Designing a nanobody against the metalloprotease JAMM1

The target was JAMM1, a desampylating metalloprotease, which removes small ubiquitin-like SAMP tags from proteins. The sequence used may represent only one domain.

Target sequence: MLELGRAAYDAVLDHARADAPREACGALLGYCEDDRVLVEAVRRVPNVADAPRLTYELDPETTLSVFDEAEATGREVVGFYHSHPAGPAQMSDTDREEASWPGYVYVLASLAARPALLDAWTWTGERFEREAVVLRED

The binder was a 118-residue nanobody, a single antibody domain with three variable loops, CDR1 to CDR3, on a supporting framework.

Starting nanobody: QVQLVESGGGLVQAGGSLRLSCAASGSIRDIDVMGWYRQAPGKERELVAAIDLESGYTYYADSVKGRFTISRDNAKNTVYLQMNSLKPEDTAVYYCAAINLDEFKRYWGQGTQVTVSS

Computed backbone of the complex, before any changes:
């Protein structure tokens, strides 16, 4: 289960809208408690892919800096997100090829959905399965 | 677990060169990003260079652009930092870092001393 405040939810969608038609990507900072992933902050990471309308690649400098921030503030990196500005509201074959460990949560921002939404997915080793997304009061 | 072992540090005169190596071992299958940090006495640790191991995309701090080159040898699970035209201000302990994006974890090496004399 992924739990985040409205501000964090909106921040991911705002990033996806700002970067469209390029895929946006970024990191989620917070904690894991039992079966819950609690998101406290969202950090944008530049997409440095050669074809950013089709895929994403996390900028390595900013990715390392996000880990620096997490350590400095007593938080963890608990996930990553990316967006599909016009593509389907589901994980792609490329997204599947990049997943390695069952049980980790990946967030997809889908701008073509009506309304635009965030989905969370877990890789089972064979397919992505949806996770519950719970909005909390900020 | 991932273990990172740095080597190649030492004493060199200004204008000289050194090549640092960082060998990764253990559960290394899913390491996505590696980088070099440095820390001089009394200063905060700073990122010097980084590389995405799949694409080869690189980053350099402004202070080292044109002098330092990060590279990889995926067959040996090793990343290198070629340091040319060294200056006394490059004197620091250099640390290798690696990120496993699937685990959301960063690993550190123990560090290697680089000393550049005038």
């Amino acid at each position: 289960m992924l739990e985040l405040g409205r501000a964090a939810y909106d921040a991911v969608l705002d990033h996806a809208r700002a970067d469209a038609p390029r895929e946006a990507c970024g990191a989620l900072l917070g904690y894991c408690e039992d079966d819950r992933v609690l998101v406290e902050a969202v950090r944008r990471v530049p997409n440095v892919a050669d074809a950013p309308r089709l895929t994403y690649e996390l900028d390595p400098e900013t990715t390392l800096s996000v880990f620096d921030e997490a350590e400095a503030t007593g938080r963890e990196v608990v996930g990553f997100y990316h967006s599909h500005p016009a593509g389907p509201a589901q994980m792609s074959d490329t997204d599947r090829e990049e997943a390695s460990w069952p049980g980790y949560v990946y967030v997809l921002a889908s701008l073509a959905a009506r309304p635009a939404l965030l989905d969370a997915w877990t890789w089972t080793g064979e397919r992505f399965e949806r996770e519950a997304v719970v909005l909390r009061e900020d | 677990q991932v273990q990172l072992v740095e080597s190649g540090g030492g004493l060199v005169q200004a204008g000289g060169s050194l090549r640092l190596s960082c060998a990764a071992s253990g559960s290394i299958r899913d390491i996505d990003v590696m980088g070099w940090y440095r820390q001089a006495p009394g200063k905060e640790r700073e990122l010097v260079a980084a590389i995405d191991l799949e694409s080869g995309y690189t980053y350099y701090a402004d202070s080292v652009k044109g002098r330092f080159t990060i590279s990889r040898d995926n067959a040996k699970n090793t990343v290198y930092l070629q340091m040319n035209s060294l200056k006394p201000e490059d004197t620091a302990v250099y640390y290798c870092a690696a990120i496993n994006l699937d685990e959301f974890k960063r690993y550190w090496g123990q560090g290697t001393q680089v000393t550049v004399s005038s």

Residues are numbered sequentially along each chain, not by an antibody scheme. The site on the target included a helix running from Pro60 to Glu71, a strand from Val78 to Phe80, a loop stretch from Val48 to Asp59, and the region from Glu97 to Tyr106. It mixed acidic side chains with aliphatic and aromatic ones.

Every structure and binding outcome here was computed, with no experimental measurement behind it. Each trial mutated the parent, meaning the best nanobody design up to that point.

Trial 1. When D52A was introduced, the complex was predicted to be tighter. The binder's Asp52, in CDR2, had pressed against the target's Glu57, putting negative charges side by side. Alanine kept that packing without the charge and also touched the target's Pro60. The binder's Glu54 and Ser55 gained backbone hydrogen bonds to Glu57, although Glu54 now brought its own charge close, and the binder's Arg106 lost a hydrogen bond to the backbone of the target's Phe67. Relief of repulsion probably let the loop settle against the target. This variant became the parent.

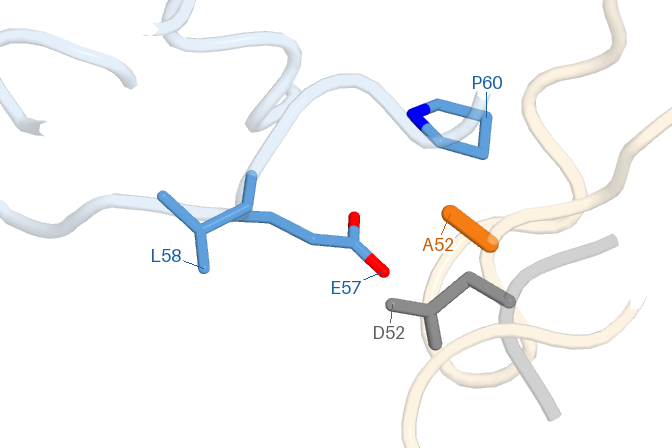
D52A beside the target's Glu57, Leu58 and Pro60, with the old side chain gray, the new one orange and target residues blue. Here and below, any dashes link polar atoms that lie close in one sampled model; the discussion ignores those that don't recur across predictions.

Trial 2. With S27Q + E54R + D102A + E103Q, the modelled complex seemed more tightly bound. In CDR2, Glu54 had sat near the target's acidic Glu57 and Glu98. Arginine kept the backbone bond to Glu57, formed a salt bridge with Glu98 and hydrogen-bonded to the backbone of the target's Tyr56. In CDR3, Ala102 gave up the aspartate's hydrogen bonds to the target's Ser100 and Tyr106 and packed on its Trp101. The binder's Gln103 added Trp101 to an existing contact with the target's Tyr104, and Gln27 in CDR1 reached Trp101 where serine had made no steady contact. Shedding negative charge against an acidic surface plausibly helped, but no single mutation could be credited. All four were carried forward.

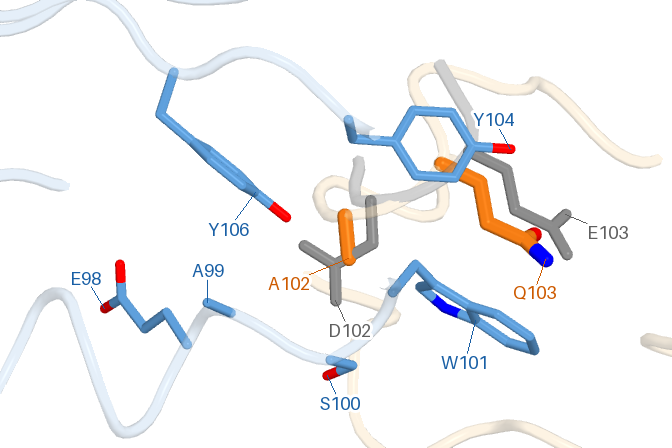
D102A + E103Q near the target's Glu98, Ser100, Trp101, Tyr104 and Tyr106.

Trial 3. The binder was altered by Y57K, and its predicted grip stayed about as it was. Its CDR2 residue Tyr57 had rested on the target's Val48 and Pro60, whereas lysine touched only Val48 and formed no salt bridge. Elsewhere, the binder's Asp30 gained a hydrogen bond to the target's Trp101. The aromatic ring appeared dispensable, and the parent was kept.

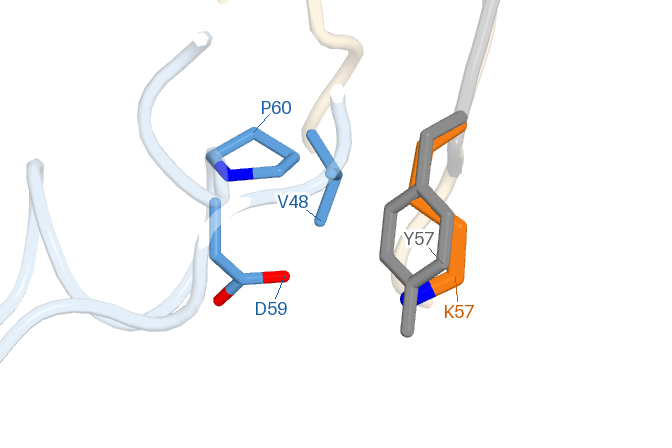
Y57K next to the target's Val48, Asp59 and Pro60.

Trial 4. When the binder carried V33I + F104A, its predicted affinity held roughly steady. In CDR1, Ile33 covered the target's Pro60, Thr63 and Leu64, just as valine had. In CDR3, Phe104 had spread over the target's Val77, Val78, Gly79, Phe80 and Tyr104. Alanine lost Val78 and Gly79, and the binder's Gln103 slipped off Tyr104. Either the ring mattered less than its reach suggested or the larger Ile33 compensated. Neither mutation was kept.

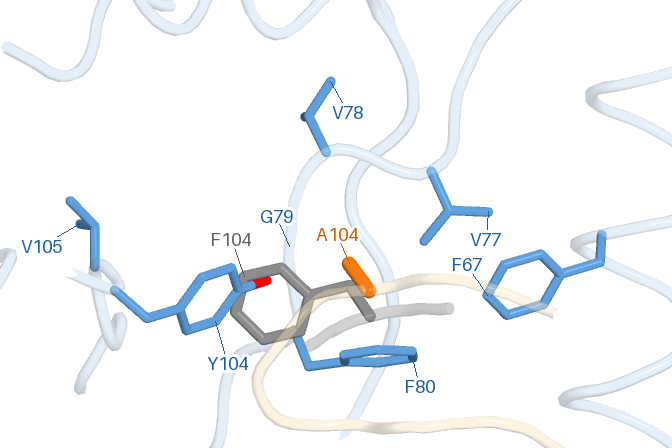
F104A among the target's Phe67, Val77 to Phe80, and Tyr104.

Trial 5. Benchmarked against the parent, the Y57N variant ranked about equally for predicted binding. Like lysine, asparagine lost the tyrosine's contact with the target's Pro60 and still packed on Val48, this time also hydrogen-bonding to its backbone. With aromatic, basic and small polar residues faring alike, this binder position seemed permissive. The parent was unchanged.

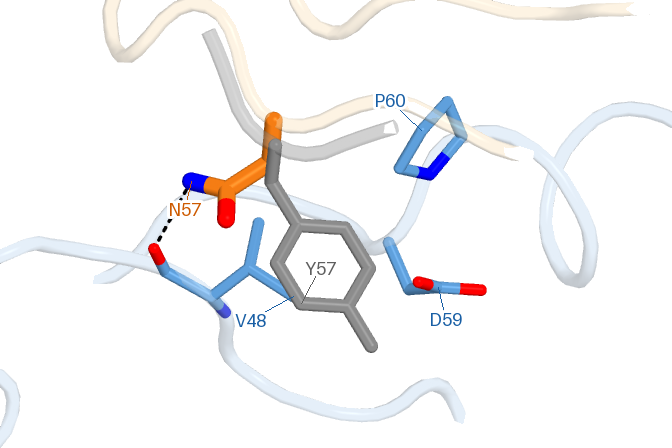
Y57N alongside the target's Val48, Asp59 and Pro60.

Trial 6. When S55K + I99F + L101V + R106S was introduced, the complex was predicted to be far weaker. No reliable binding arrangement emerged, so only the old contacts could be read. The binder's Ser55 had hydrogen-bonded to the target's Glu57. In CDR3, Ile99 had packed on the target's Thr63, Leu64 and Phe67, and Leu101 on its Leu58 and Phe80. The binder's Arg106 had lain on Phe67, bonded to the Leu64 backbone and formed salt bridges with the target's Asp68 and Glu71. Serine could hardly replace all that, though any of the mutations might have contributed. The set was dropped.

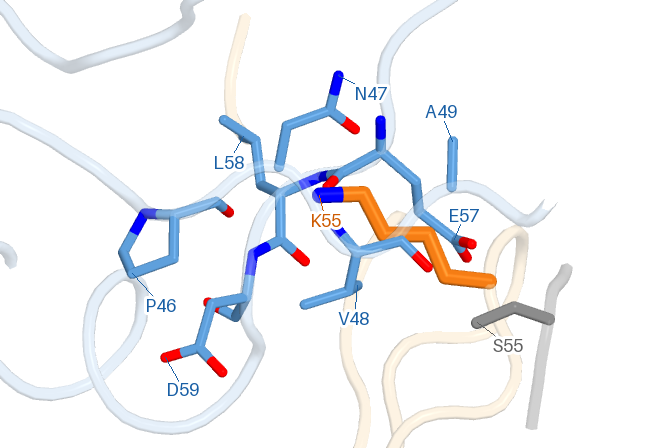
S55K, with the variant laid onto the parent's pose, near the target's Val48, Glu57 and Asp59.

Trial 7. With I51L, the modelled complex seemed about as tightly bound. Both side chains at this CDR2 position only grazed the target's Pro60, so exchanging one hydrophobic isomer for the other probably changed little. The binder's Val33 lost contact with the target's Thr63 at no evident cost. The parent stayed.

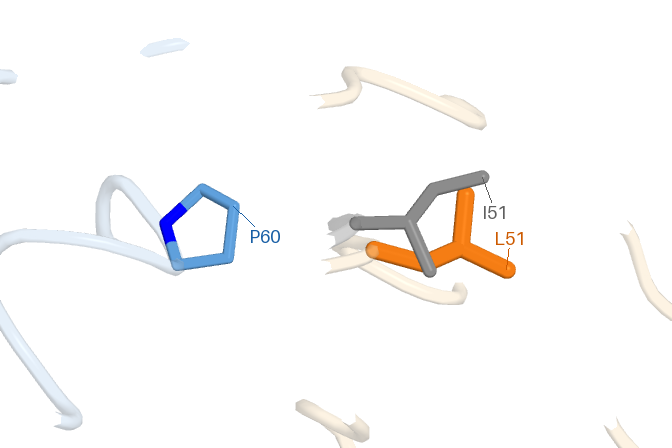
I51L and the target's Pro60.

Trial 8. The binder was altered by L53D + R54L + S55D + R106L, and its predicted grip was greatly loosened. Binder position 53 hardly met the target before or after. Leu54 kept the backbone bond to the target's Glu57 but lost the links to Tyr56 and Glu98. Asp55 bonded to the backbone of the target's Asp50, yet placed negative charge beside both Asp50 and Glu57. Leu106 retained only packing on the target's Phe67. The binder's Tyr37 also let go of the target's Asp68, and its Gln27 of Trp101. Trading salt bridges for repulsion likely hurt, and the variant was discarded.

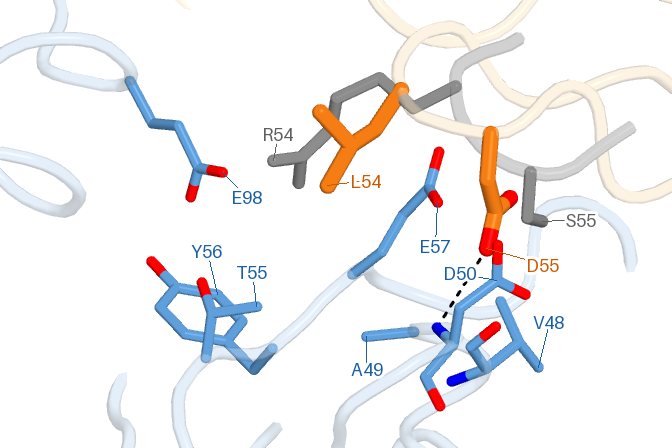
R54L + S55D near the target's Asp50, Tyr56, Glu57 and Glu98.

Trial 9. When the binder carried D30E + R54S + Y59D + R106E, its predicted affinity fell sharply. The variant could not be placed on the target with confidence. The binder's Asp30 had hydrogen-bonded to the target's Ser100, its Tyr59 had packed on Glu61, and its Arg54 and Arg106 had paired with acidic residues. In the parent's pose, the new Asp59 would have faced the target's Glu61, and Glu106 its Asp68 and Glu71. Repulsion was therefore a plausible cause. None of these mutations was retained.

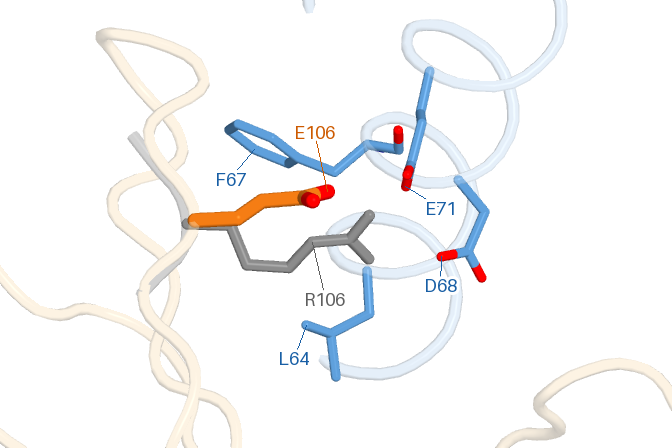
R106E, with the variant laid onto the parent's pose, by the target's Leu64, Phe67, Asp68 and Glu71.

Trial 10. Benchmarked against the parent, the R106F variant ranked far lower for predicted binding. The nanobody adopted a different pose, in which its Phe106 lay on the target's Trp101 and Tyr104 instead of the helix. Phenylalanine can pack, but it cannot reproduce arginine's salt bridges to the target's Asp68 and Glu71 or its hydrogen bond to the Leu64 backbone. As a lone mutation, this implicated Arg106 as an anchor and offered a common explanation for trials 6, 8 and 9. The parent was kept.

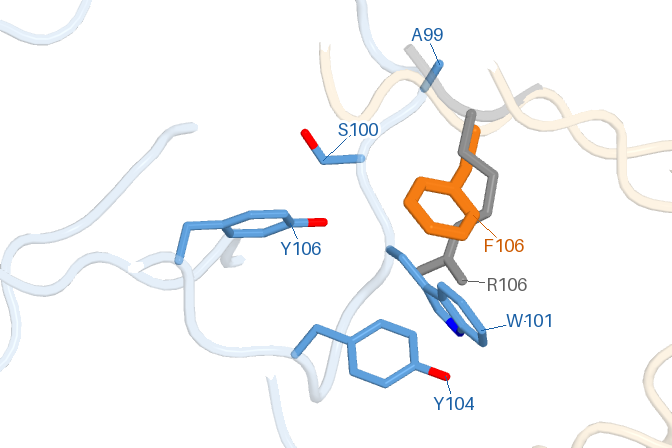
R106F, with the old binder laid onto the new pose, near the target's Ser100, Trp101, Tyr104 and Tyr106.

Trial 11. When V33Q + A50S + S55I + R106G was introduced, the complex was predicted to be much weaker. Again no dependable pose was found. The binder's Val33 and Ala50 had both packed on the target's Pro60, a nonpolar surface perhaps ill suited to their polar replacements. Ile55 lacked the hydroxyl that had bonded to the target's Glu57, and Gly106 had no side chain to offer the helix. Losing the arginine might alone have sufficed, so the other mutations could not be judged. All were dropped.

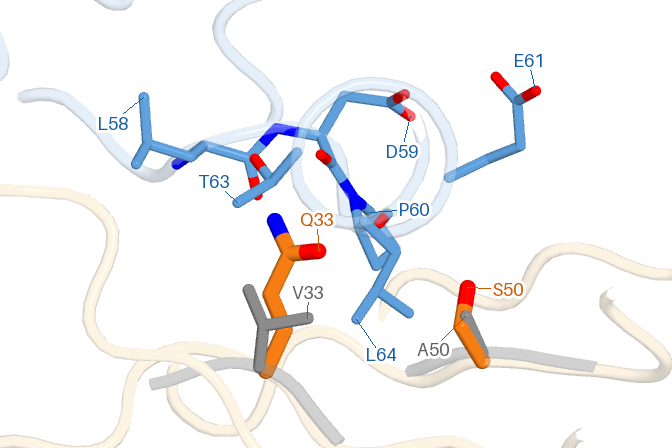
V33Q + A50S, with the variant laid onto the parent's pose, near the target's Pro60, Glu61, Thr63 and Leu64.

Trial 12. With I99L + R106K, the modelled complex seemed more loosely bound. The binder's Leu99 preserved the packing on the target's Thr63, Leu64 and Phe67. Lys106 kept Phe67 and the salt bridge to Asp68, but lost Glu71 and the bond to the Leu64 backbone. The binder's framework residue Arg45 also lost its salt bridges to Asp68 and Glu71. The setback was smaller than with other replacements of Arg106, suggesting that positive charge helped but that arginine's broad guanidinium group did more. The parent stood.

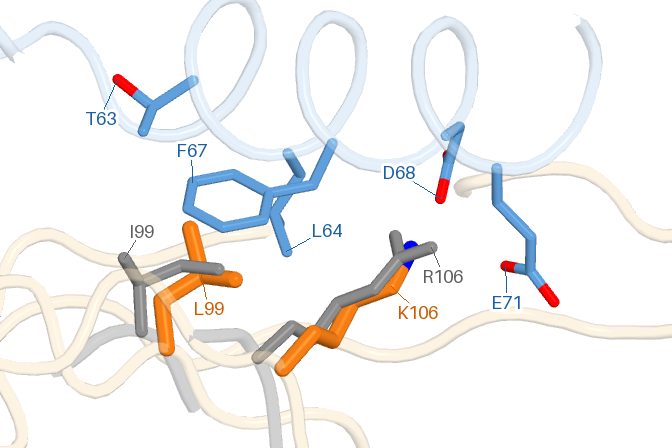
I99L + R106K against the target's Thr63, Leu64, Phe67, Asp68 and Glu71.

Trial 13. The binder was altered by D32T, and its predicted grip was essentially unchanged. Both residues at this CDR1 position made only glancing contact with the target's Glu57. The binder's Asp30 gained a hydrogen bond to the target's Trp101, while its Val33, Leu101 and Gln103 each lost some packing. Unlike in trial 1, removing an acid brought no benefit, perhaps because this one lay at the margin. The mutation was not adopted.

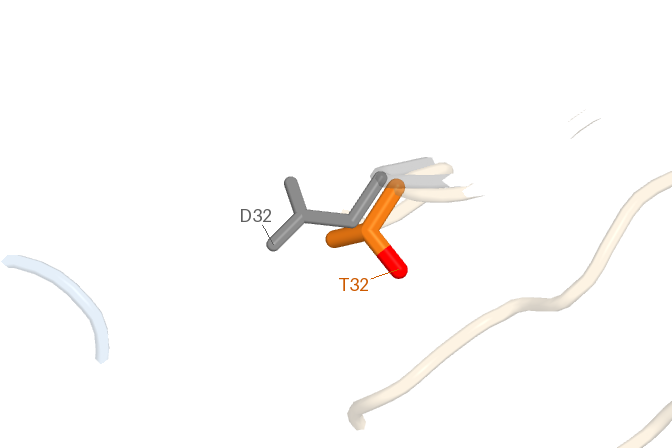
D32T, with no target residue near enough to be drawn.

Trial 14. When the binder carried V33T + R106I, its predicted affinity fell steeply. Thr33 still touched the target's Pro60 and Leu64, but not Thr63. Ile106, like leucine before it, packed on the target's Phe67 and made none of the arginine's polar bonds. The binder's Gln27, Asp30 and Tyr37 also lost contacts. Given trial 10, the missing arginine was the likelier cause. The variant was set aside.

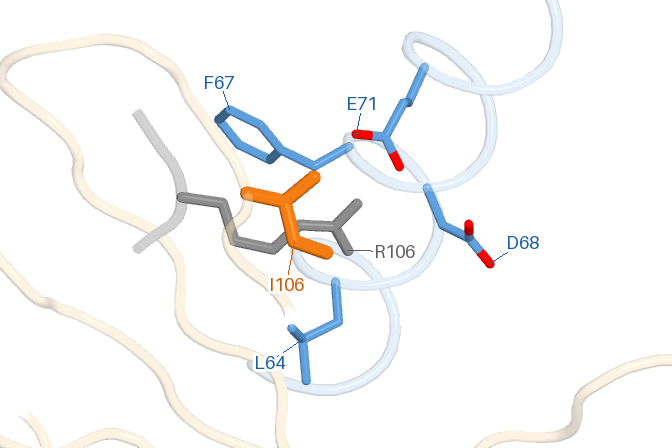
R106I facing the target's Leu64, Phe67, Asp68 and Glu71.

Trial 15. Benchmarked against the parent, the D30S + L101V variant ranked higher for predicted binding. In CDR1, Ser30 exchanged the aspartate's hydrogen bond to the target's Ser100 for bonds to Trp101 and the Glu98 backbone. In CDR3, the shorter Val101 still packed on the target's Leu58 and Phe80, and the neighbouring Ala102 gained a backbone hydrogen bond to the target's Tyr106. Less negative charge and a closer-fitting CDR3 could each have contributed. L101V had also appeared in trial 6, whose loss thus probably arose from its companions. Both mutations were kept.

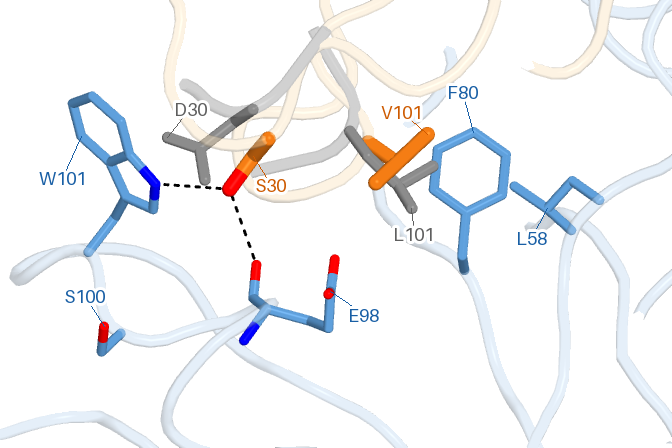
D30S + L101V near the target's Leu58, Phe80, Glu98, Ser100 and Trp101.

That variant was the best overall, carrying S27Q + D30S + D52A + E54R + L101V + D102A + E103Q. It was predicted to bind far better than the starting nanobody, with a confidently modelled interface.

Final nanobody: QVQLVESGGGLVQAGGSLRLSCAASGQIRSIDVMGWYRQAPGKERELVAAIALRSGYTYYADSVKGRFTISRDNAKNTVYLQMNSLKPEDTAVYYCAAINVAQFKRYWGQGTQVTVSS

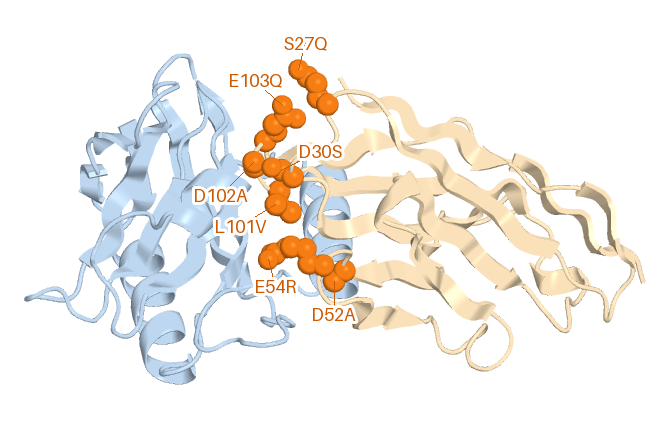
The whole final complex, with the target pale blue, the binder pale orange and side chains that differ from the start shown as orange spheres.

Above all, the predictions favored arginine at binder position 106, lying across the target's Phe67 and pairing with its Asp68 and Glu71, supported by the framework's Arg45 and Tyr37. Every variant lacking it fared worse, even the one with lysine. Beside this anchor, the best models placed the binder's hydrophobic Val33, Ala50 and Ile99 on the helix face from Pro60 to Phe67, and its Val101 on the target's Leu58 and Phe80. The binder's Phe104 covered the adjoining strand, though its ring was not shown to be essential.

Around the target's Glu57, the predictions favored a small neutral residue at binder position 52, with Arg54 and Ser55 supplying hydrogen bonds. The salt bridge from Arg54 to the target's Glu98 was absent from the final model and so may be optional. Near the target's Trp101, they favored uncharged residues at binder positions 27, 30, 102 and 103, although these were changed only in groups. Binder positions 32, 51 and 57 tolerated the substitutions tried. The main things to avoid, on this computed evidence, were replacing Arg106 and pressing acidic side chains against the target's own.